Changing an antibody Fv against a Bdellovibrio helicase

The starting design is an antibody Fv that sits on a largely helical surface of a Bdellovibrio helicase, shown here as what may be a single domain. The structures are computed rather than measured, so every effect on binding is a prediction too.

Target: MKRSNELLPFTSDGCSMSPNGTPKEPEAFLQCCVRHDYHYWQGGTVEQKAGADEELRSCISNASDKKTGDLYWVGVRVGGGPEFKTPFRWGYGWRQHRGYDALSADEEEQVFTKTKDIDWDGIYRSLKK

Starting design: VH: EVQLQESGPSLVKPSQTLSLTCSVTGDSVSTVSWSWIRKFPGNKLEYMGYISPEGSTYYHPSLKSRISITRDTSKNQYYLQLNSVTTEDTATYYCARGRLDYWGQGTSVTVSS VL: DIVLTQSPATLSVTPGDSVSLSCRASQSVYFNLHWYQQKSHESPRLLIKYISLLQSGIPSRFSGSGSGTDFTLSINSVETEDFGMYFCQQSASSNSTFGGGTKLEIK

Folding the sequences together gives this model.
């Protein structure tokens, strides 16, 4: 079986274009944003994006307040679509843009394989500085 | 539909090699990853390792001196070898797709003299 | 190795009850925590991946929550087909591990 697309290694810049926390807790949102980046990296259906964005809203609301959670949510609803050329768009891990297509079996295998290579401690350590 | 079926001996003597086969239908042993997991008496699960589409293997550190996972793409099968078994290796052995979303039925193996 | 401790070891409930099963990790697994169900005489079945994402075909009465080291599987209004073993699994390290399991049984 030949592969039609290629997943690049997982990377995360934390909360893209937004703070990773508050002045008192500068890393309070970091785990929320890395989790969100992981879902964005692999992409998928529009429903999966909506779910990932709601997870972010909830996670940040619990770490701070509803207004902050809603603000981050609006940001990703407006700027996170797969049509953008940004490194934080929905499906940003794939070499070819895939829109809102569900992941094929081959694409799911690539996610599995590349996920095994992730150094989670290293990612969080690098972002905490 | 992906289906997996384990086969092999149900009884193995201590110090021998346990050899199991997983026959796969509905997917390819050369395009996705495939795993072995075992369940001990007392309901303890142990992830043993996998073979990748490229043929690379990962083995649990506690087993890596004794375990081998291989495949035969022409038969669409992959294999577990566990050397130098003891009674502690008595378990139900499962094959599963690497994401652990499809599992075989399991095969019970007893290590006893 | 990352040790996953599940509690309680056994839950006895009546159908219609809502339950929560706990999984605690010896160190952070971030969000790399998954849940499996194993009914008597069956193979394990993936229920939930990455804390809270339901696998296709799993009823919505199942849900997951938590983060870092403390995770919960919740079953809202247990049905008779839900009785069996539940295991958590972490994939944060290359040395993936399972919890010891919680048995959900009829009271």
């Amino acid at each position: 079986m030949k592969r039609s697309n290629e997943l690049l290694p997982f990377t995360s810049d934390g909360c893209s274009m937004s703070p990773n926390g508050t002045p008192k807790e500068p890393e309070a949102f970091l785990q929320c944003c890395v989790r969100h980046d992981y879902h964005y990296w692999q992409g998928g259906t529009v429903e999966q994006k909506a779910g990932a964005d709601e997870e972010l809203r909830s996670c940040i609301s619990n770490a701070s307040d509803k207004k902050t959670g809603d603000l981050y949510w609006v940001g990703v609803r407006v700027g996170g679509g797969p049509e953008f050329k940004t490194p934080f768009r929905w499906g940003y891990g794939w070499r070819q843009h895939r829109g809102y297509d569900a992941l094929s079996a081959d694409e799911e295998e690539q996610v599995f394989t590349k996920t095994k290579d992730i150094d989670w401690d290293g990612i969080y350590r690098s972002l905490k500085k | 539909e992906v289906q997996l079926q384990e086969s092999g001996p149900s009884l193995v003597k201590p110090s021998q090699t346990l050899s199991l086969t997983c026959s796969v239908t509905g997917d390819s042993v050369s395009t996705v990853s495939w795993s072995w997991i075992r369940k001990f008496p007392g309901n303890k699960l142990e992830y043993m390792g996998y073979i990748s589409p490229e043929g690379s293997t990962y083995y649990h550190p506690s087993l890596k001196s004794r375990i081998s996972i291989t495949r035969d793409t022409s038969k669409n099968q992959y294999y577990l070898q566990l050397n130098s078994v003891t009674t502690e290796d008595t378990a139900t052995y499962y094959c599963a797709r690497g994401r652990l979303d499809y599992w075989g039925q399991g095969t019970s193996v007893t290590v006893s003299s | 190795d990352i040790v996953l401790t599940q509690s309680p070891a056994t839950l006895s409930v009546t159908p219609g009850d809502s339950v929560s099963l706990s999984c605690r990790a010896s160190q952070s697994v971030y969000f790399n925590l998954h849940w499996y169900q194993q009914k008597s005489h069956e193979s394990p079945r993936l229920l939930i991946k990455y804390i809270s994402l339901l696998q296709s075909g799993i009823p919505s009465r199942f849900s997951g929550s938590g983060s870092g080291t403390d995770f919960t599987l919740s079953i809202n209004s247990v049905e008779t087909e839900d009785f069996g073993m539940y295991f958590c699994q972490q994939s944060a390290s290359s040395n993936s591990t399972f919890g010891g399991g919680t048995k959900l049984e009829i009271k």

Binder residues are marked HC (heavy chain) or LC (light chain), and unmarked residues belong to the target. Numbering is sequential along each chain. The HC loops gather around Glu108, Glu109 and Phe112. LC CDR1 reaches from Arg35 and Tyr38 to Trp120, Asp121 and Tyr124, while LC CDR2 meets Arg35, Tyr38 and Glu55.

1. What happens with HC R99W and LC S93T together? HC Arg99, in CDR3, forms a salt bridge with Glu108 and lies against Phe112; LC Ser93 has no lasting target contact. The result is a predicted gain, and this variant becomes the current lead. HC Trp99 hydrogen-bonds to the Glu108 backbone and covers Val111 and Phe112, while LC Thr93 stays clear of the target. Burying that hydrophobic patch may be worth more than the salt bridge, though the two changes are not separated.

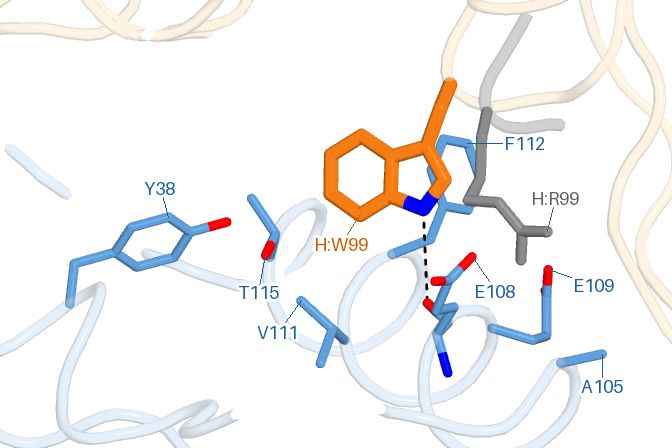
HC R99W near Glu108, Val111 and Phe112, with the old side chain gray, the new one orange and target residues blue. The close-ups each come from a single predicted structure, whose polar contacts are dashed; the discussion ignores those that don't recur across predictions.

2. How do HC W99Y and LC N32F fare? HC Trp99 covers Val111 and Phe112, and LC Asn32, in CDR1, rests against Trp120. The variant ranks far worse than the current lead. The model cannot place it reliably on the target, so there are no contacts to explain the result or divide the blame.

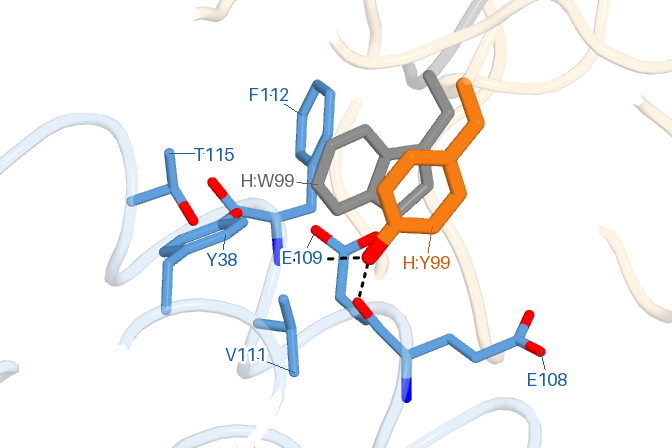
HC W99Y with Glu108, Val111 and Phe112.

3. What does LC Y50K do? LC Tyr50, in CDR2, hydrogen-bonds to Tyr38 and leans on both Tyr38 and His39. Predicted affinity decreases. LC Lys50 still touches Tyr38 and makes a backbone hydrogen bond to Arg35, but the Tyr38 hydrogen bond and His39 contact disappear, as does the bond from HC Trp99 to Glu108. A flexible, charged chain probably fits these rings less well than tyrosine does.

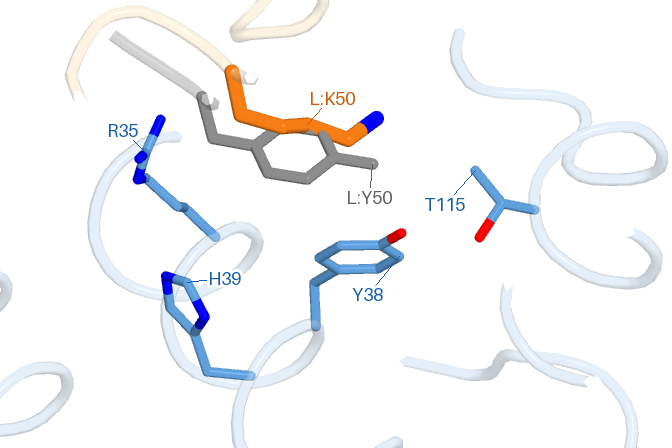
LC Y50K with Arg35, Tyr38 and His39.

4. How does HC W99H compare with the current lead? HC Trp99 combines a hydrogen bond to the Glu108 backbone with contacts to Val111 and Phe112. By the model, the variant is less likely to bind. HC His99 keeps the bond and touches Glu108 and Phe112, but misses Val111. Since the bond survives, tryptophan's advantage seems to lie in its larger, more hydrophobic ring.

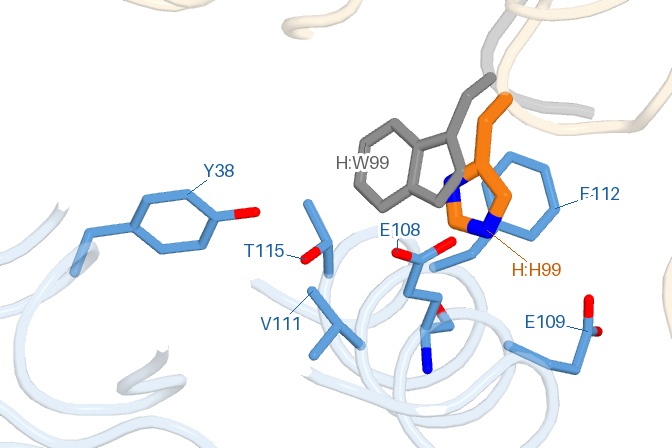
HC W99H with Glu108, Val111 and Phe112.

5. What comes of pairing LC S52Y with LC L53F? In the current lead's CDR2, LC Ser52 only brushes Arg35 and Glu55, and LC Leu53 rests on His39. There is a large predicted loss. LC Tyr52 lies against Arg35 and Glu55, and LC Phe53 reaches His39, Ala52 and Glu55. The added contact does not explain the loss, although two bulky rings may crowd this polar edge.

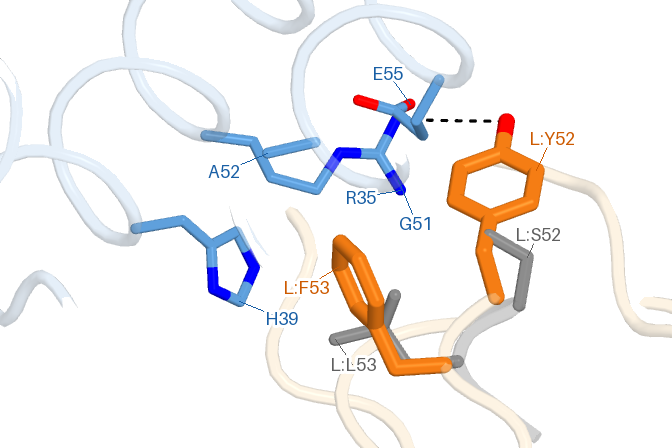
LC S52Y and LC L53F with Arg35, His39, Ala52 and Glu55.

6. And LC S52Y alone? The change replaces the small hydroxyl side chain beside Arg35 and Glu55. This variant ranks worse than the current lead, though less severely than the pair. LC Tyr52 again presses on both residues, which suggests that bulk suits this charged spot poorly. The comparison also implies that LC L53F adds a cost, at least next to tyrosine.

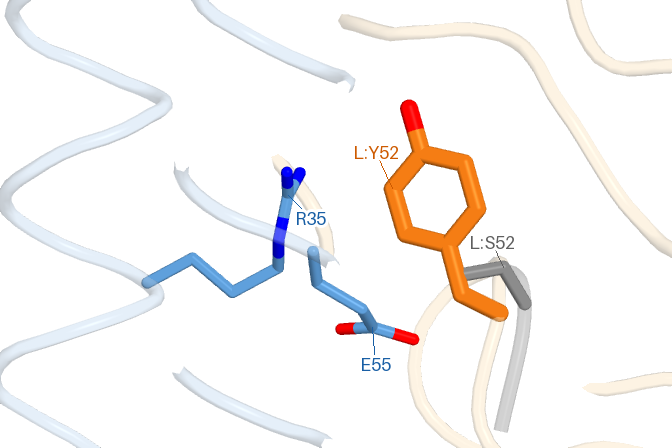
LC S52Y with Arg35 and Glu55.

7. What is the effect of HC G98S with LC Y50A? HC Gly98, in CDR3, grazes Phe112, while LC Tyr50 engages Tyr38 and His39. The model gives a predicted loss. HC Ser98 now meets Phe112 and HC Trp99 picks up Thr115, but LC Ala50 makes only a backbone hydrogen bond to Arg35. Losing the tyrosine ring is the likelier cause, given the lysine result, though serine's share is unknown.

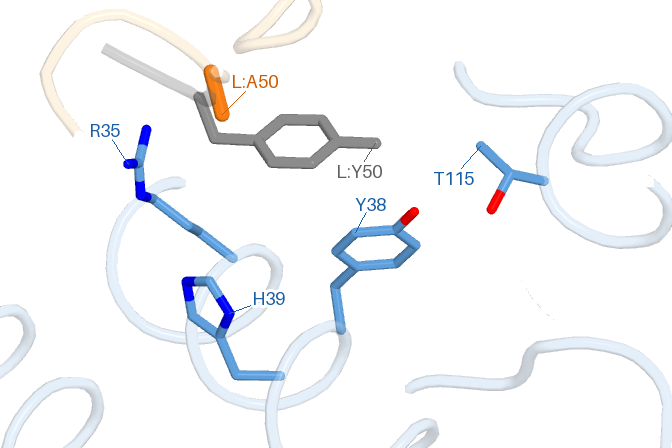
LC Y50A with Arg35, Tyr38 and His39.

8. Where do HC W99G and LC L53I leave the design? HC Trp99 spans Glu108, Val111 and Phe112, and LC Leu53 contacts His39. Predicted affinity decreases sharply. HC Gly99 hardly reaches Phe112, and LC Ile53 only skims His39 and Glu55. Both chains give up packing at once, which may account for the size of the drop.

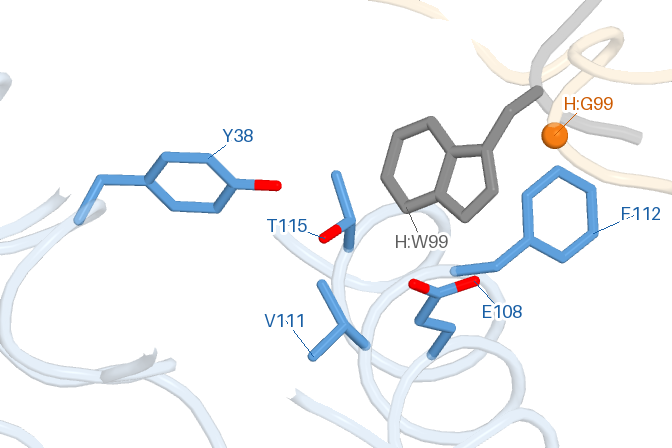
HC W99G with Glu108, Val111 and Phe112.

9. What about HC E54D combined with HC W99S? HC Glu54, in CDR2, has no consistent partner on the target, whereas HC Trp99 sits on Val111 and Phe112. The combination ranks worse. HC Asp54 finds no partner either, and HC Ser99 makes just a glancing contact with Phe112. The missing ring is the probable reason, in line with the histidine variant.

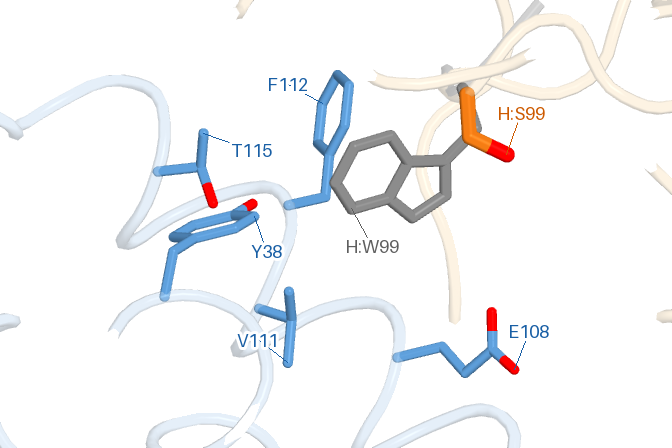
HC W99S with Glu108, Val111 and Phe112.

10. How does the model respond to LC N32E? LC Asn32 places a small, neutral amide against Trp120. Predicted affinity is essentially unchanged, and the current lead stays. LC Glu32 hydrogen-bonds to Trp120, and LC Lys49 gains a salt bridge with Glu108. Meanwhile LC Phe31 loses Tyr38, and HC Trp99 trades its hydrogen bond and Val111 contact for packing against Glu108 and Glu109. These shifts appear to cancel.

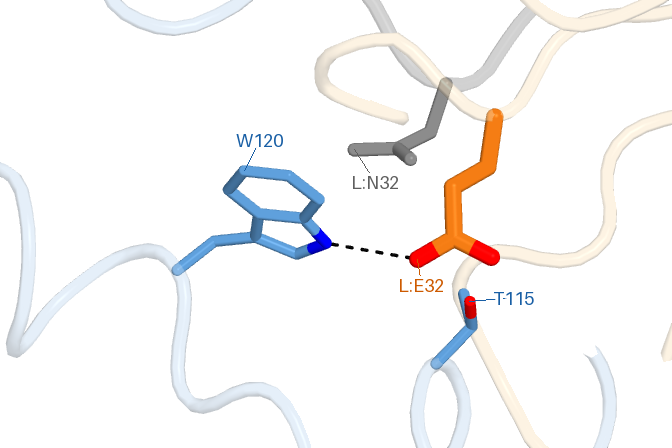
LC N32E with Thr115 and Trp120.

11. What follows from HC P53A? HC Pro53, in CDR2, sits against Glu109. Predicted affinity increases, making this variant the current lead. HC Ala53 keeps the contact and adds a backbone hydrogen bond to Glu109. Proline has no backbone NH to donate, so alanine plausibly helps by freeing one beside the glutamate's carboxylate.

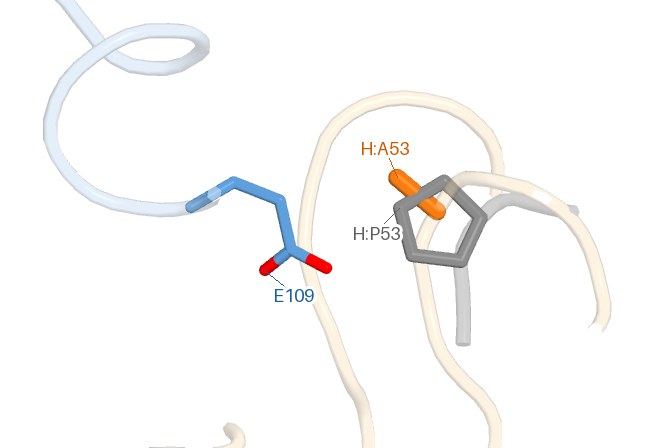
HC P53A with Glu109.

12. What does LC N32F do by itself? In the current lead, LC Asn32 still contacts Trp120. The model makes this variant far less likely to bind. LC Phe32 touches Tyr38, Thr115 and Trp120, but LC Tyr30 loses its packing against Asp121, HC Tyr50 loses Lys116, and HC Glu54 comes close to the like-charged Glu109. The ring may wedge the surfaces out of their fit. This change could also account for much of the loss in variant 2.

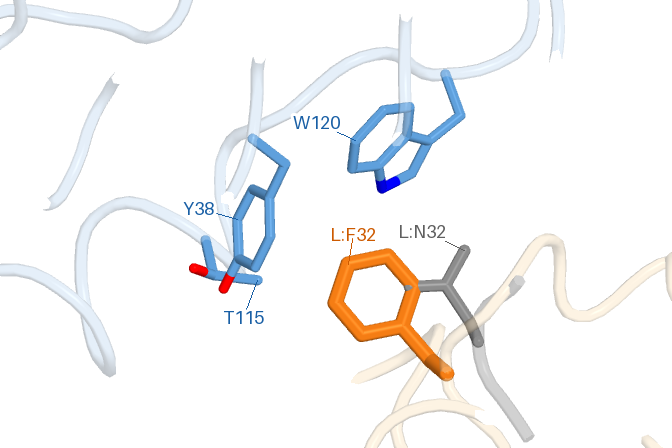
LC N32F with Tyr38, Thr115 and Trp120.

13. How do HC W99R and LC N32H work out together? HC Trp99 lies on Val111 and Phe112, and LC Asn32 on Trp120. The outcome is a large predicted loss. HC Arg99 restores the Glu108 salt bridge but leaves the hydrophobic patch, while LC His32 touches and hydrogen-bonds to Trp120. As with LC N32F, HC Tyr50 loses Lys116 and HC Glu54 nears Glu109. A ring at LC position 32 may again disturb the fit, though either change could contribute.

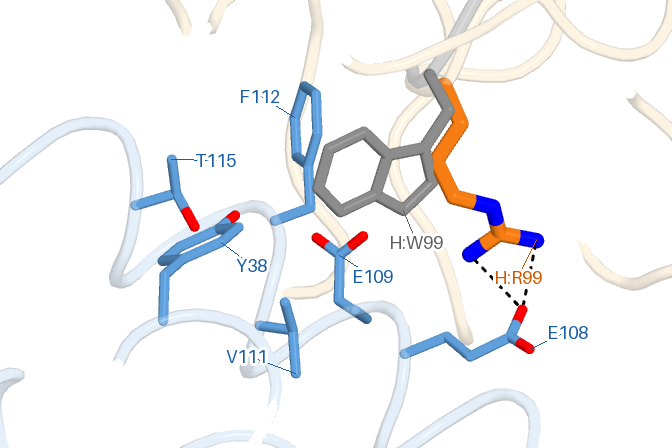
HC W99R with Glu108, Val111 and Phe112.

14. What results from HC S52T plus HC G98A? HC Ser52, in CDR2, lightly touches Glu109 and Thr113, and HC Gly98 scarcely meets Phe112. The variant ranks better and takes over as the current lead. HC Thr52 remains a light contact, while HC Ala98 settles against Phe112. HC Arg97 gains a salt bridge with Glu108, HC Val32 meets Glu109, and HC Trp99 shifts from Val111 toward Glu108. Alanine's methyl may fill a small gap and steady the loop, but neither change is tested alone.

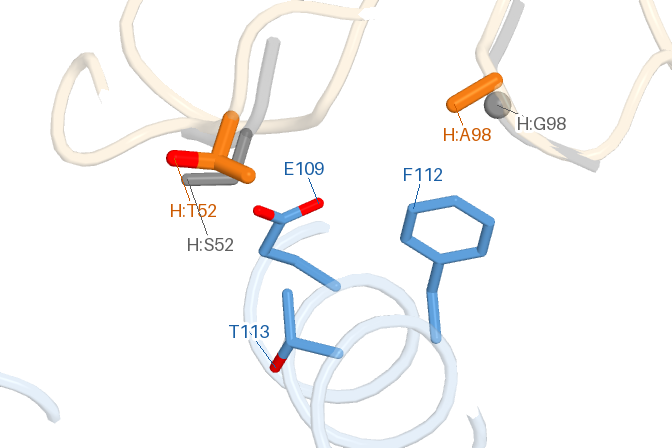
HC S52T and HC G98A with Glu109, Phe112 and Thr113.

15. How does the design take HC A98W and LC Y30V? HC Ala98 contacts Phe112. LC Tyr30, in CDR1, lies across Trp120, Asp121 and Tyr124 and hydrogen-bonds to Asp121. Predicted affinity decreases greatly, and no dependable binding arrangement emerges. Tryptophan may be too large for the space, and valine lacks tyrosine's reach and hydroxyl, but both explanations are conjecture.

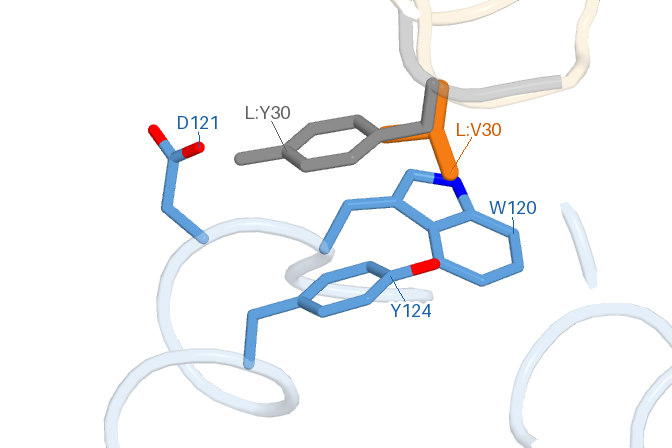
LC Y30V with Trp120, Asp121 and Tyr124, the variant overlaid on the earlier design's pose.

16. What happens when HC E54D accompanies LC N32D? In the current lead, HC Glu54 forms a salt bridge with Arg3, and LC Asn32 rests on Trp120. This variant ranks far worse. Neither aspartate holds a target contact, HC Val32 loses Glu109, and HC Trp99 slips from Glu108 and Glu109 toward Val111. HC Asp54 may be too short to reach Arg3, while LC Asp32 may bring charge without reaching the Trp120 hydrogen bond that glutamate makes. Their separate costs are unknown.

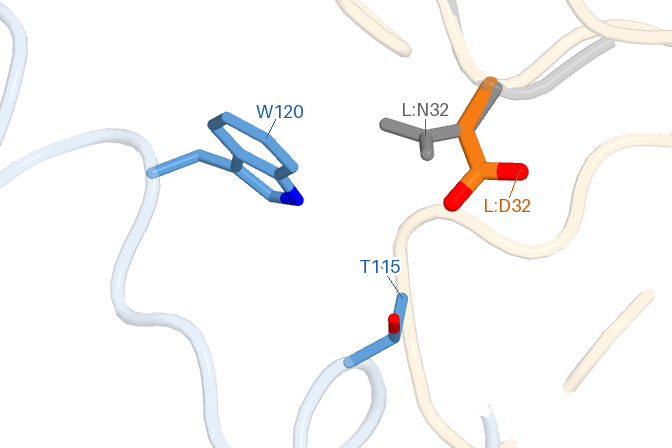
LC N32D with Thr115 and Trp120.

The best design overall is variant 14, which carries HC S52T, P53A, G98A and R99W along with LC S93T. It ranks far better than the start, and its interface is modeled with confidence.

Final design: VH: EVQLQESGPSLVKPSQTLSLTCSVTGDSVSTVSWSWIRKFPGNKLEYMGYITAEGSTYYHPSLKSRISITRDTSKNQYYLQLNSVTTEDTATYYCARAWLDYWGQGTSVTVSS VL: DIVLTQSPATLSVTPGDSVSLSCRASQSVYFNLHWYQQKSHESPRLLIKYISLLQSGIPSRFSGSGSGTDFTLSINSVETEDFGMYFCQQSATSNSTFGGGTKLEIK

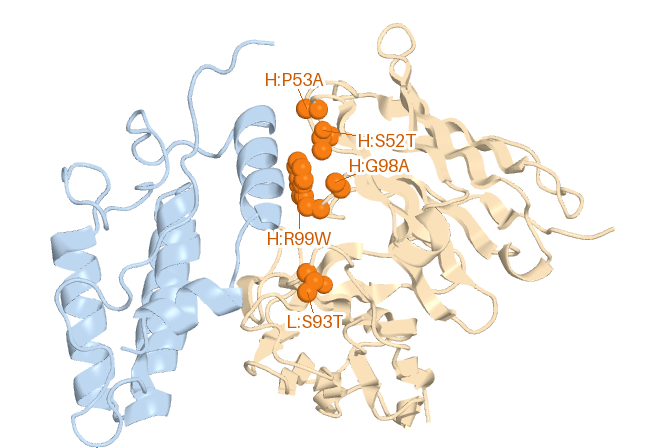
The whole final complex, with the target pale blue, the binder pale orange and side chains that differ from the start as orange spheres.

What does this target want from a binder? Around Phe112, the predictions favor a large hydrophobic ring, tryptophan, at HC position 99, with a small alanine beside it at 98. Glu109 suits hydrogen-bond donors, supplied by HC Ser33 and the backbone of HC Ala53. In the final model, HC Arg97 pairs with Glu108 and HC Glu54 with Arg3, although neither salt bridge is tested in isolation.

On the light chain, the predictions favor tyrosine at LC position 50 against Tyr38 and His39, and a small serine at 52, which hydrogen-bonds to Arg35 and Glu55 in the final model, next to LC Leu53. LC Tyr30 and LC Phe31 supply aromatic contacts around Trp120, where LC position 32 accepts asparagine or glutamate.

The predictions argue against shrinking HC Trp99, removing the LC Tyr50 ring, returning proline to HC position 53, or putting bulky rings at LC positions 32 and 52. Aspartate at LC position 32 is also suspect. On this surface, a side chain that touches more of the target can still lower predicted affinity.